Acyl carrier protein is a small bacterial protein that carries growing acyl chains between enzymes. The site considered here spanned several of its helices and the adjoining loops, and the binder was a nanobody (VHH) of 120 residues.

Target sequence: MVQERLERVFQEIFSDHALVVSDTTTADDVPGWDSLAHINLIYALETEFDVRIPDERLASFANVGELRACIEELSGAR

Starting nanobody: QVQLVESGGGMVQPGGSLRLSCAASGFTFSDHEMSWVRRAPGKGPEWVSDIIGKGGGTYYADSVKGRFTISRDNAKNTLYLQMNSLKPEDTALYYCVKFEFTRGGIEASWGQGTQVTVSS

Computed backbone of the complex, before any changes:
């Protein structure tokens, strides 16, 4: 499932194997989510799902749910 | 509205140098941390460097440390990246990025990018 794979990537990037994310999770909810972590996260997600997130989608996302929806759209996965 | 316009890219031989510029408008430039991010062909984004707003604290990816220097001119609202000792693996589209971390999430403003090509 996309959610499970996405959560594993978050756990790896933030070095927190207990980290749980939901569609409403924001950068404020995850300690250490700065510019470096954000870019590393995007790279890791593109690699995990074998997708290229278009530059216009990188302009903003409000929460993890928007990121998950973007990945599902690009990869065709659920 | 935020605008970020990169320039200064081009083709250069290995070992060469380039200086990138990013003209910023639509926000208080000196209050914001600014970043350079690059995308090599067919690859995901790679964080390159950050500079904080007022103190000039700078941070670099290991792959560019010692070769690249980020700087800013707050009076001119301009971000710079001096790239020395360029390698073929530095070939990428380089973006100026403004991140804003708010209680409601993360927002990023990206420029259009400027192409750097390092080849013999």
């Amino acid at each position: 499932m996309v959610q499970e794979r996405l959560e594993r990537v978050f756990q790896e990037i933030f070095s927190d194997h207990a980290l749980v994310v939901s569609d409403t999770t924001t950068a404020d909810d995850v300690p250490g989510w700065d510019s470096l972590a954000h870019i590393n996260l995007i790279y890791a997600l593109e690699t995990e799902f074998d997708v290229r997130i278009p530059d216009e989608r990188l302009a903003s996302f409000a929460n993890v749910g928007e990121l998950r929806a973007c990945i599902e759209e690009l990869s065709g996965a659920r | 509205q935020v605008q970020l316009v990169e320039s200064g890219g081009g083709m250069v031989q290995p070992g060469g140098s380039l200086r990138l510029s990013c003209a910023a408008s639509g926000f208080t430039f000196s209050d914001h941390e600014m970043s350079w991010v690059r995308r090599a062909p067919g690859k995901g984004p790679e964080w390159v460097s950050d500079i904080i707003g007022k103190g000039g604290g700078t941070y670099y990816a290991d792959s560019v440390k010692g070769r690249f220097t980020i700087s800013r001119d707050n009076a001119k609202n301009t971000l710079y990246l001096q790239m020395n000792s360029l390698k073929p693996e530095d070939t990428a589209l380089y973006y100026c990025v403004k991140f804003e971390f708010t209680r409601g999430g993360i927002e990023a403003s990206w420029g259009q990018g400027t192409q750097v090509t390092v080849s013999s």

All structures and binding outcomes were computed, not measured in a laboratory. Residues were numbered sequentially along each chain, without an antibody numbering scheme. Each variant was built on the best design so far and compared with it. All swaps were in the binder, within its third complementarity-determining loop (CDR3) unless stated otherwise.

## Variant 1: F101L

F101L ranked lower than the starting design. Leucine kept the position hydrophobic but removed its aromatic ring. Neither design could be placed reliably on the target, so no contacts explained the difference.

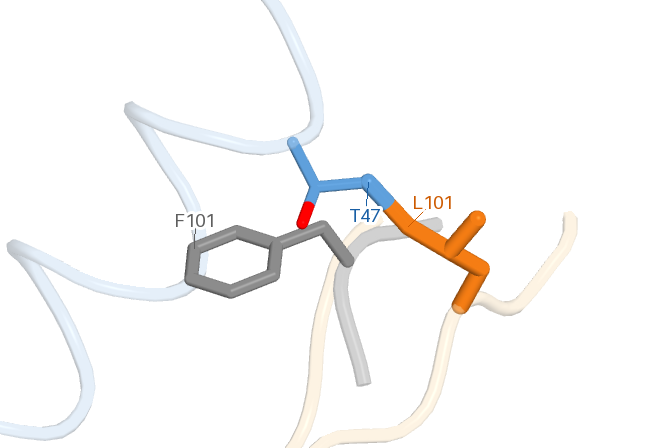
F101L near target T47, with the old binder laid onto the new pose; the old side chain is gray, the new one orange and target residues blue. Only one of the repeated predictions is pictured each time, with dashes for its possible hydrogen bonds; the text follows the consensus of the predictions, so the two can differ.

## Variant 2: F99H

F99H gave a predicted loss. Histidine offered a smaller, more polar ring, but with the binding geometry still uncertain, the cause remained unknown.

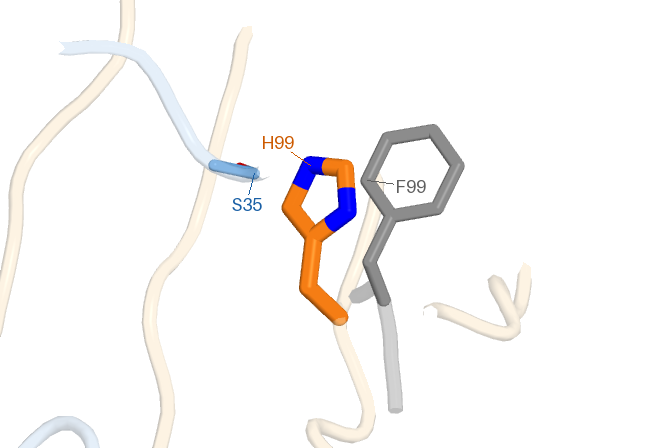
F99H near target S35, with the old binder superimposed on the new pose.

## Variant 3: F99W+G104T

F99W+G104T ranked higher and became the best design so far. A well-defined complex emerged, in which W99 rested against target S35, H38 and I39, while T104 only grazed target T26, A27 and A62. The broad indole ring plausibly anchored the binder on this helix, although the two swaps were not tested separately.

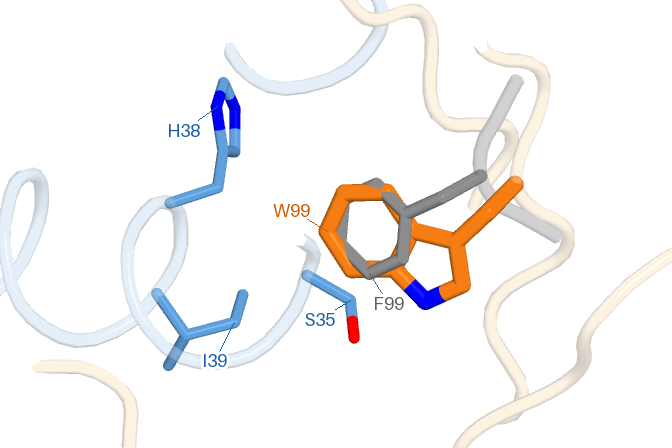
F99W beside target S35, H38 and I39.

## Variant 4: W99F+T104G+G105R

W99F+T104G+G105R left the ranking essentially unchanged and was not kept. F99 retained target S35 and I39 but lost H38. G104 formed backbone hydrogen bonds with target A27 and D28, and R105 hydrogen-bonded to target S60 and lay against A62. Binder D50 and F101 also gained contacts. These additions may have offset the smaller ring at 99.

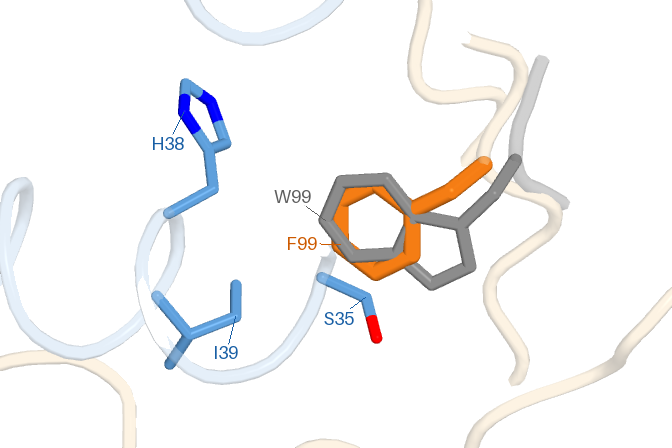
W99F with target S35, H38 and I39.

## Variant 5: I106M

I106M was less likely to bind, by the model. Isoleucine had nestled against target A27, W33 and H38; methionine gave up A27 and reached target D34 and S35. Its longer, more flexible chain may have fitted less snugly despite the wider reach.

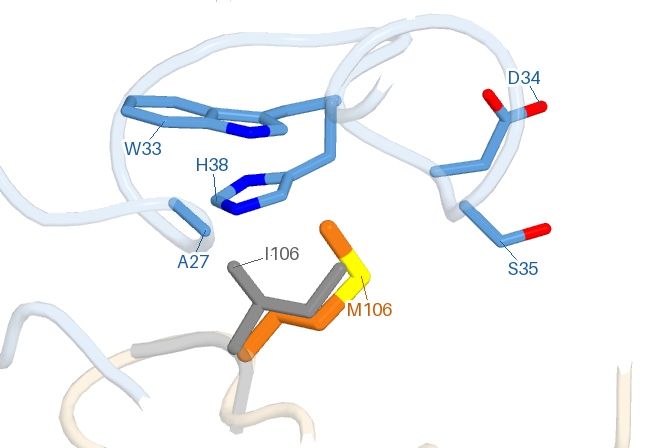
I106M among target A27, W33, D34, S35 and H38.

## Variant 6: T104Y+I106T

A predicted loss followed T104Y+I106T. Tyrosine merely brushed target A62, while T106 kept target H38 but lost A27 and W33. Reduced hydrophobic packing was a plausible cause, though either swap could have contributed.

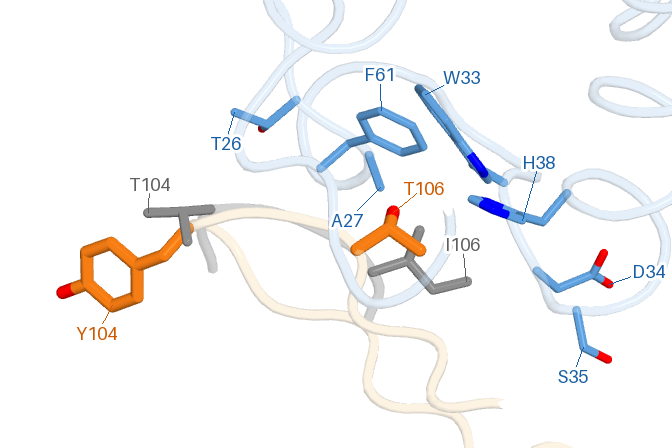
T104Y+I106T with nearby target residues, including A27, W33 and H38.

## Variant 7: F101V+T104I+E107D

F101V+T104I+E107D ranked far lower, and the complex could no longer be modelled reliably. F101 had leaned on target D34 and S35, whereas T104 and E107 had made only glancing contact. That made the lost ring a suspect, without isolating it.

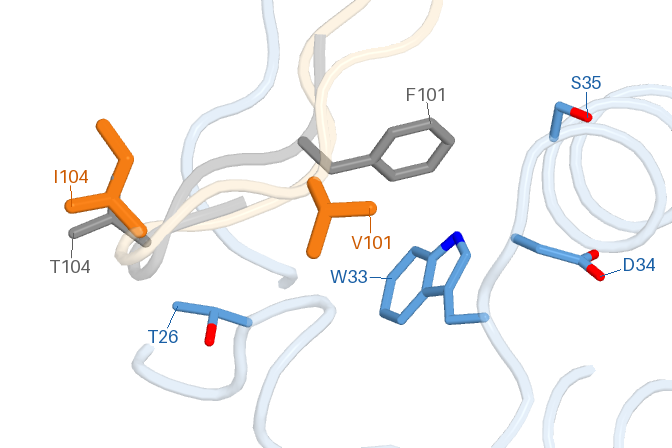
F101V+T104I near target T26, W33, D34 and S35.

## Variant 8: W99I

W99I alone caused a large predicted loss. Without the indole against target S35, H38 and I39, the binder had no dependable placement. A smaller, branched side chain apparently could not cover the helix as a flat ring did.

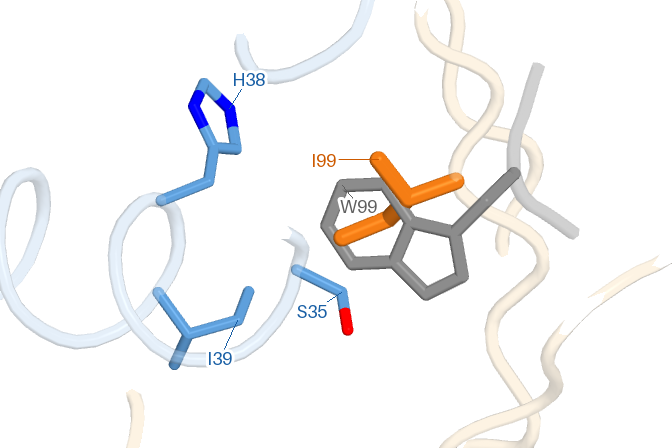
W99I beside target S35, H38 and I39.

## Variant 9: W99Y+R103N+T104I

By the model, W99Y+R103N+T104I was far less likely to bind. Its orientation on the target was uncertain. R103 and T104 had been peripheral, which suggested that tyrosine replaced the packing of W99 poorly, although isoleucine at 104 could also have disturbed the loop.

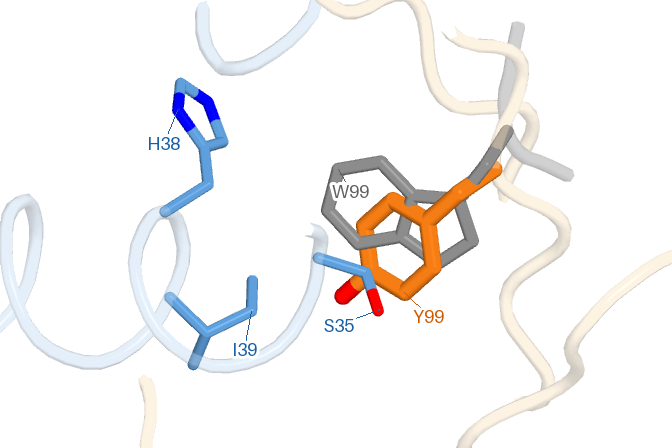
W99Y with target S35, H38 and I39.

## Variant 10: R103G+T104G+A108T

R103G+T104G+A108T brought a predicted gain, and all three swaps were carried forward with W99. G103 stayed peripheral, but G104 replaced a light touch with backbone hydrogen bonds to target A27 and D28. T108 kept alanine's backbone bond with target A59 and added a side-chain hydrogen bond to the backbone of target L58. Binder I106 also gained a backbone bond with target F61. Glycine's conformational freedom may have let the loop settle closer, but no single swap could be credited.

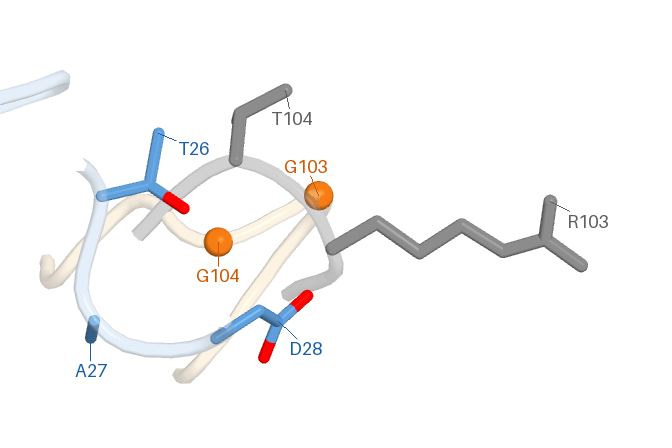
R103G+T104G near target T26, A27 and D28.

## Variant 11: T108L

T108L ranked far lower. Leucine preserved the backbone bond with target A59 and pressed against target L58, but lacked the hydroxyl that had bonded to the L58 backbone. A new bond from binder D50 to target S35 did not compensate, suggesting that 108 needed a small hydrogen-bonding side chain.

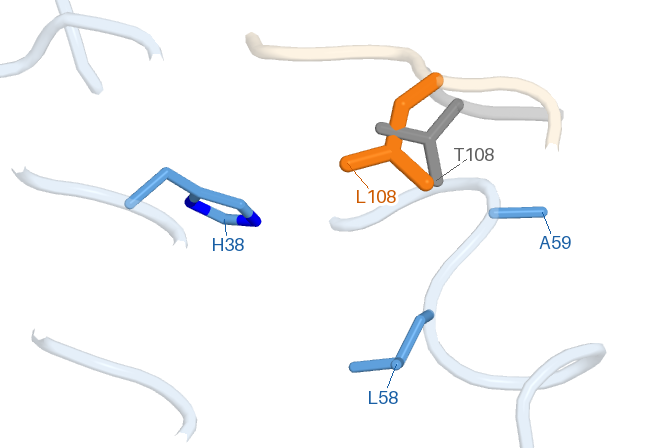
T108L beside target H38, L58 and A59.

## Variant 12: I106L

I106L produced a large predicted loss. Leucine retained target H38 but lost the packing with target A27 and W33 and the backbone bond with F61. Binder R39 gained a hydrogen bond to target I53 and a salt bridge with D55, without rescuing the variant. Since leucine and isoleucine are isomers, the position of the branch probably mattered.

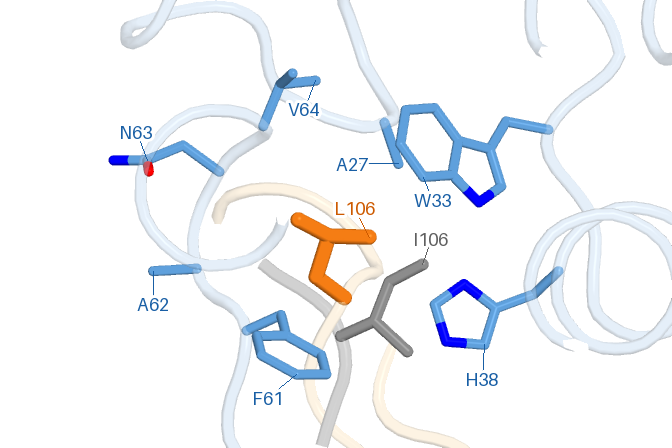
I106L among target residues including A27, W33, H38 and F61.

## Variant 13: G103Y+G104L

G103Y+G104L made binding less likely, by the model. Y103 only skimmed target T26 and D28, and L104 forfeited glycine's bonds to target A27 and D28. Added bulk probably kept this stretch of backbone from approaching the target.

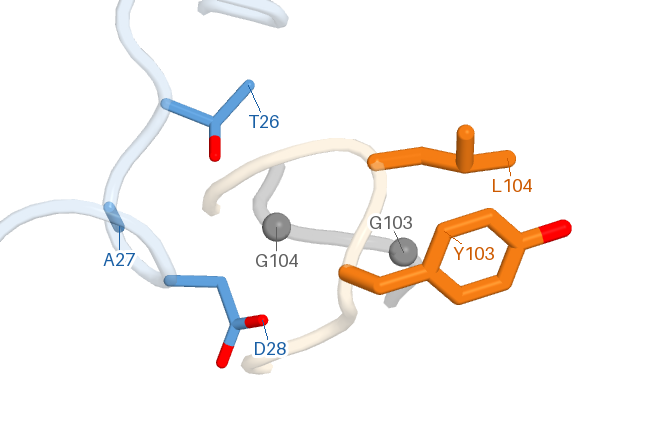
G103Y+G104L near target T26, A27 and D28.

## Variant 14: T102S+E107T+T108L

T102S+E107T+T108L ranked far lower. Position 102 had no persistent contact before or after, T107 loosened glutamate's packing against target S60, and L108 again lost the hydrogen bond to target L58. Given its effect alone, T108L could have accounted for much of the drop.

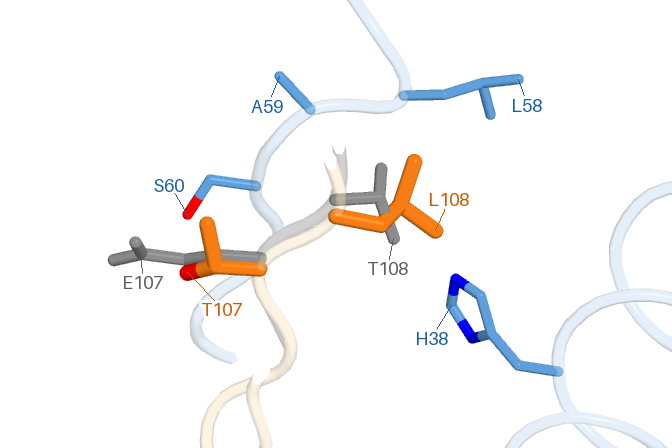
E107T+T108L with target H38, L58, A59 and S60.

## Variant 15: D50L+W99L+T108L

A large predicted loss came with D50L+W99L+T108L, leaving no trustworthy model of the complex. D50, in CDR2, had only brushed target S35. The other swaps removed the indole at 99 and the hydroxyl at 108, both implicated by earlier single swaps, so the role of D50L stayed unresolved.

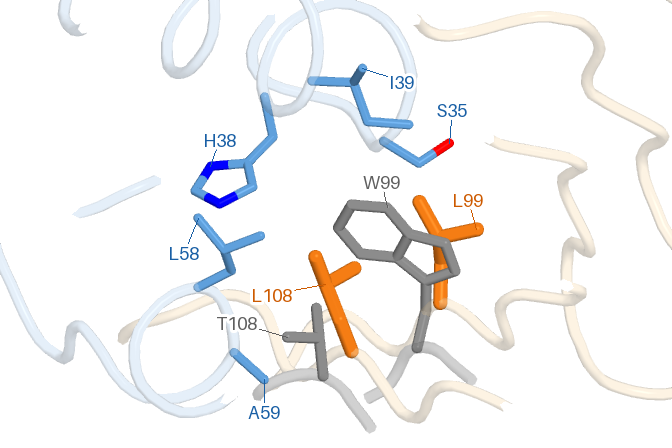
W99L+T108L with target S35, H38, I39, L58 and A59.

## Variant 16: I106V

I106V ranked higher and was retained. Valine kept target H38 and the backbone bond with target F61, but lost target A27 and W33, while binder F101 lost target S35. The contacts therefore did not explain the gain. Valine shares isoleucine's branching at the beta carbon and may have supported the same backbone shape with less crowding.

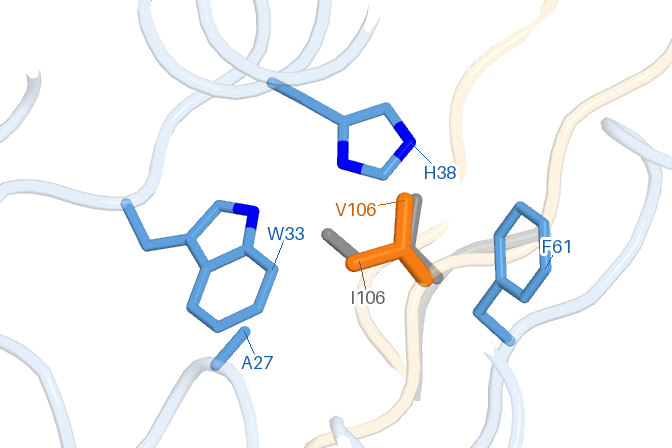
I106V among target A27, W33, H38 and F61.

## Variant 17: E33D+G105R+T108L

E33D+G105R+T108L was far less likely to bind, by the model. Where glycine had made little contact, R105 hydrogen-bonded to target S60, lay against F61 and A62, and formed a salt bridge with E66. However, shortening binder E33 in CDR1 removed its bond to target S35, and L108 lost the bond to target L58. These losses may have masked any benefit from arginine.

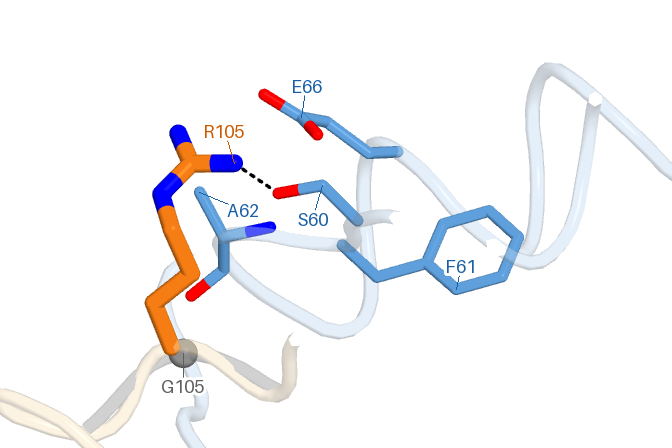
G105R near target S60, F61, A62 and E66.

## Variant 18: G105S

G105S yielded a predicted gain and was kept. Glycine had only grazed target F61 and A62, whereas serine hydrogen-bonded to the F61 backbone and sat against A62. Binder V106 also regained target W33. The small hydroxyl side chain plausibly secured the loop without crowding it.

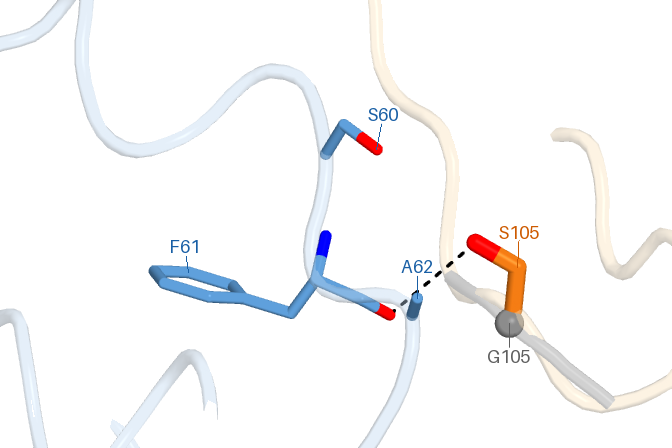
G105S beside target S60, F61 and A62.

## The final design and the target's preferences

The best design overall was variant 18, which carried F99W+R103G+G105S+I106V+A108T, with 104 restored to its original glycine. It ranked far higher than the start and had a confidently predicted interface.

Final sequence: QVQLVESGGGMVQPGGSLRLSCAASGFTFSDHEMSWVRRAPGKGPEWVSDIIGKGGGTYYADSVKGRFTISRDNAKNTLYLQMNSLKPEDTALYYCVKWEFTGGSVETSWGQGTQVTVSS

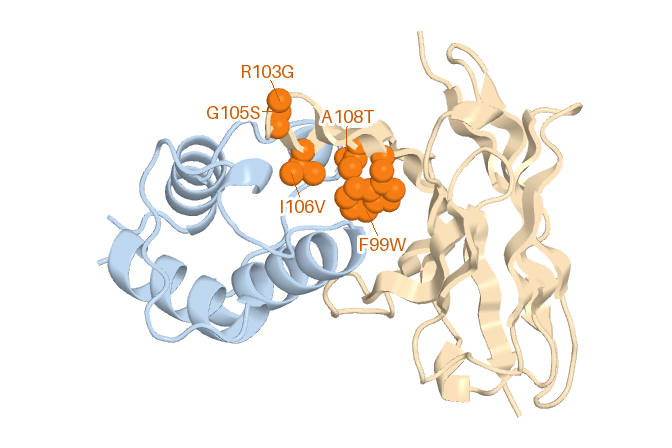
The final complex, with the target pale blue, the binder pale orange and side chains that differ from the start as orange spheres.

The predictions favored a binder that covered the target's S35–I39 helical surface with hydrophobic side chains. Tryptophan was preferred at binder position 99, and F101 met target W33 and D34. Framework residues V37, P45, W47 and W110 gathered around target I39, while binder R39 and Y95 made polar contacts with target E46 and D55, respectively; these framework positions were never varied.

Along the rest of CDR3, the predictions favored compact residues that hydrogen-bonded to the target's backbone: glycine at 104 for target A27, serine at 105 and hydrophobic, beta-branched valine at 106 for target F61, and threonine at 108 for target L58 and A59. G103 and the glutamates at 33 and 107 also belonged to the best design, but were tested only in combinations. The predictions disfavored aliphatic replacements for W99, leucine or methionine at 106, leucine at 108 and, less certainly, bulk at 104 or loss of the ring at 101.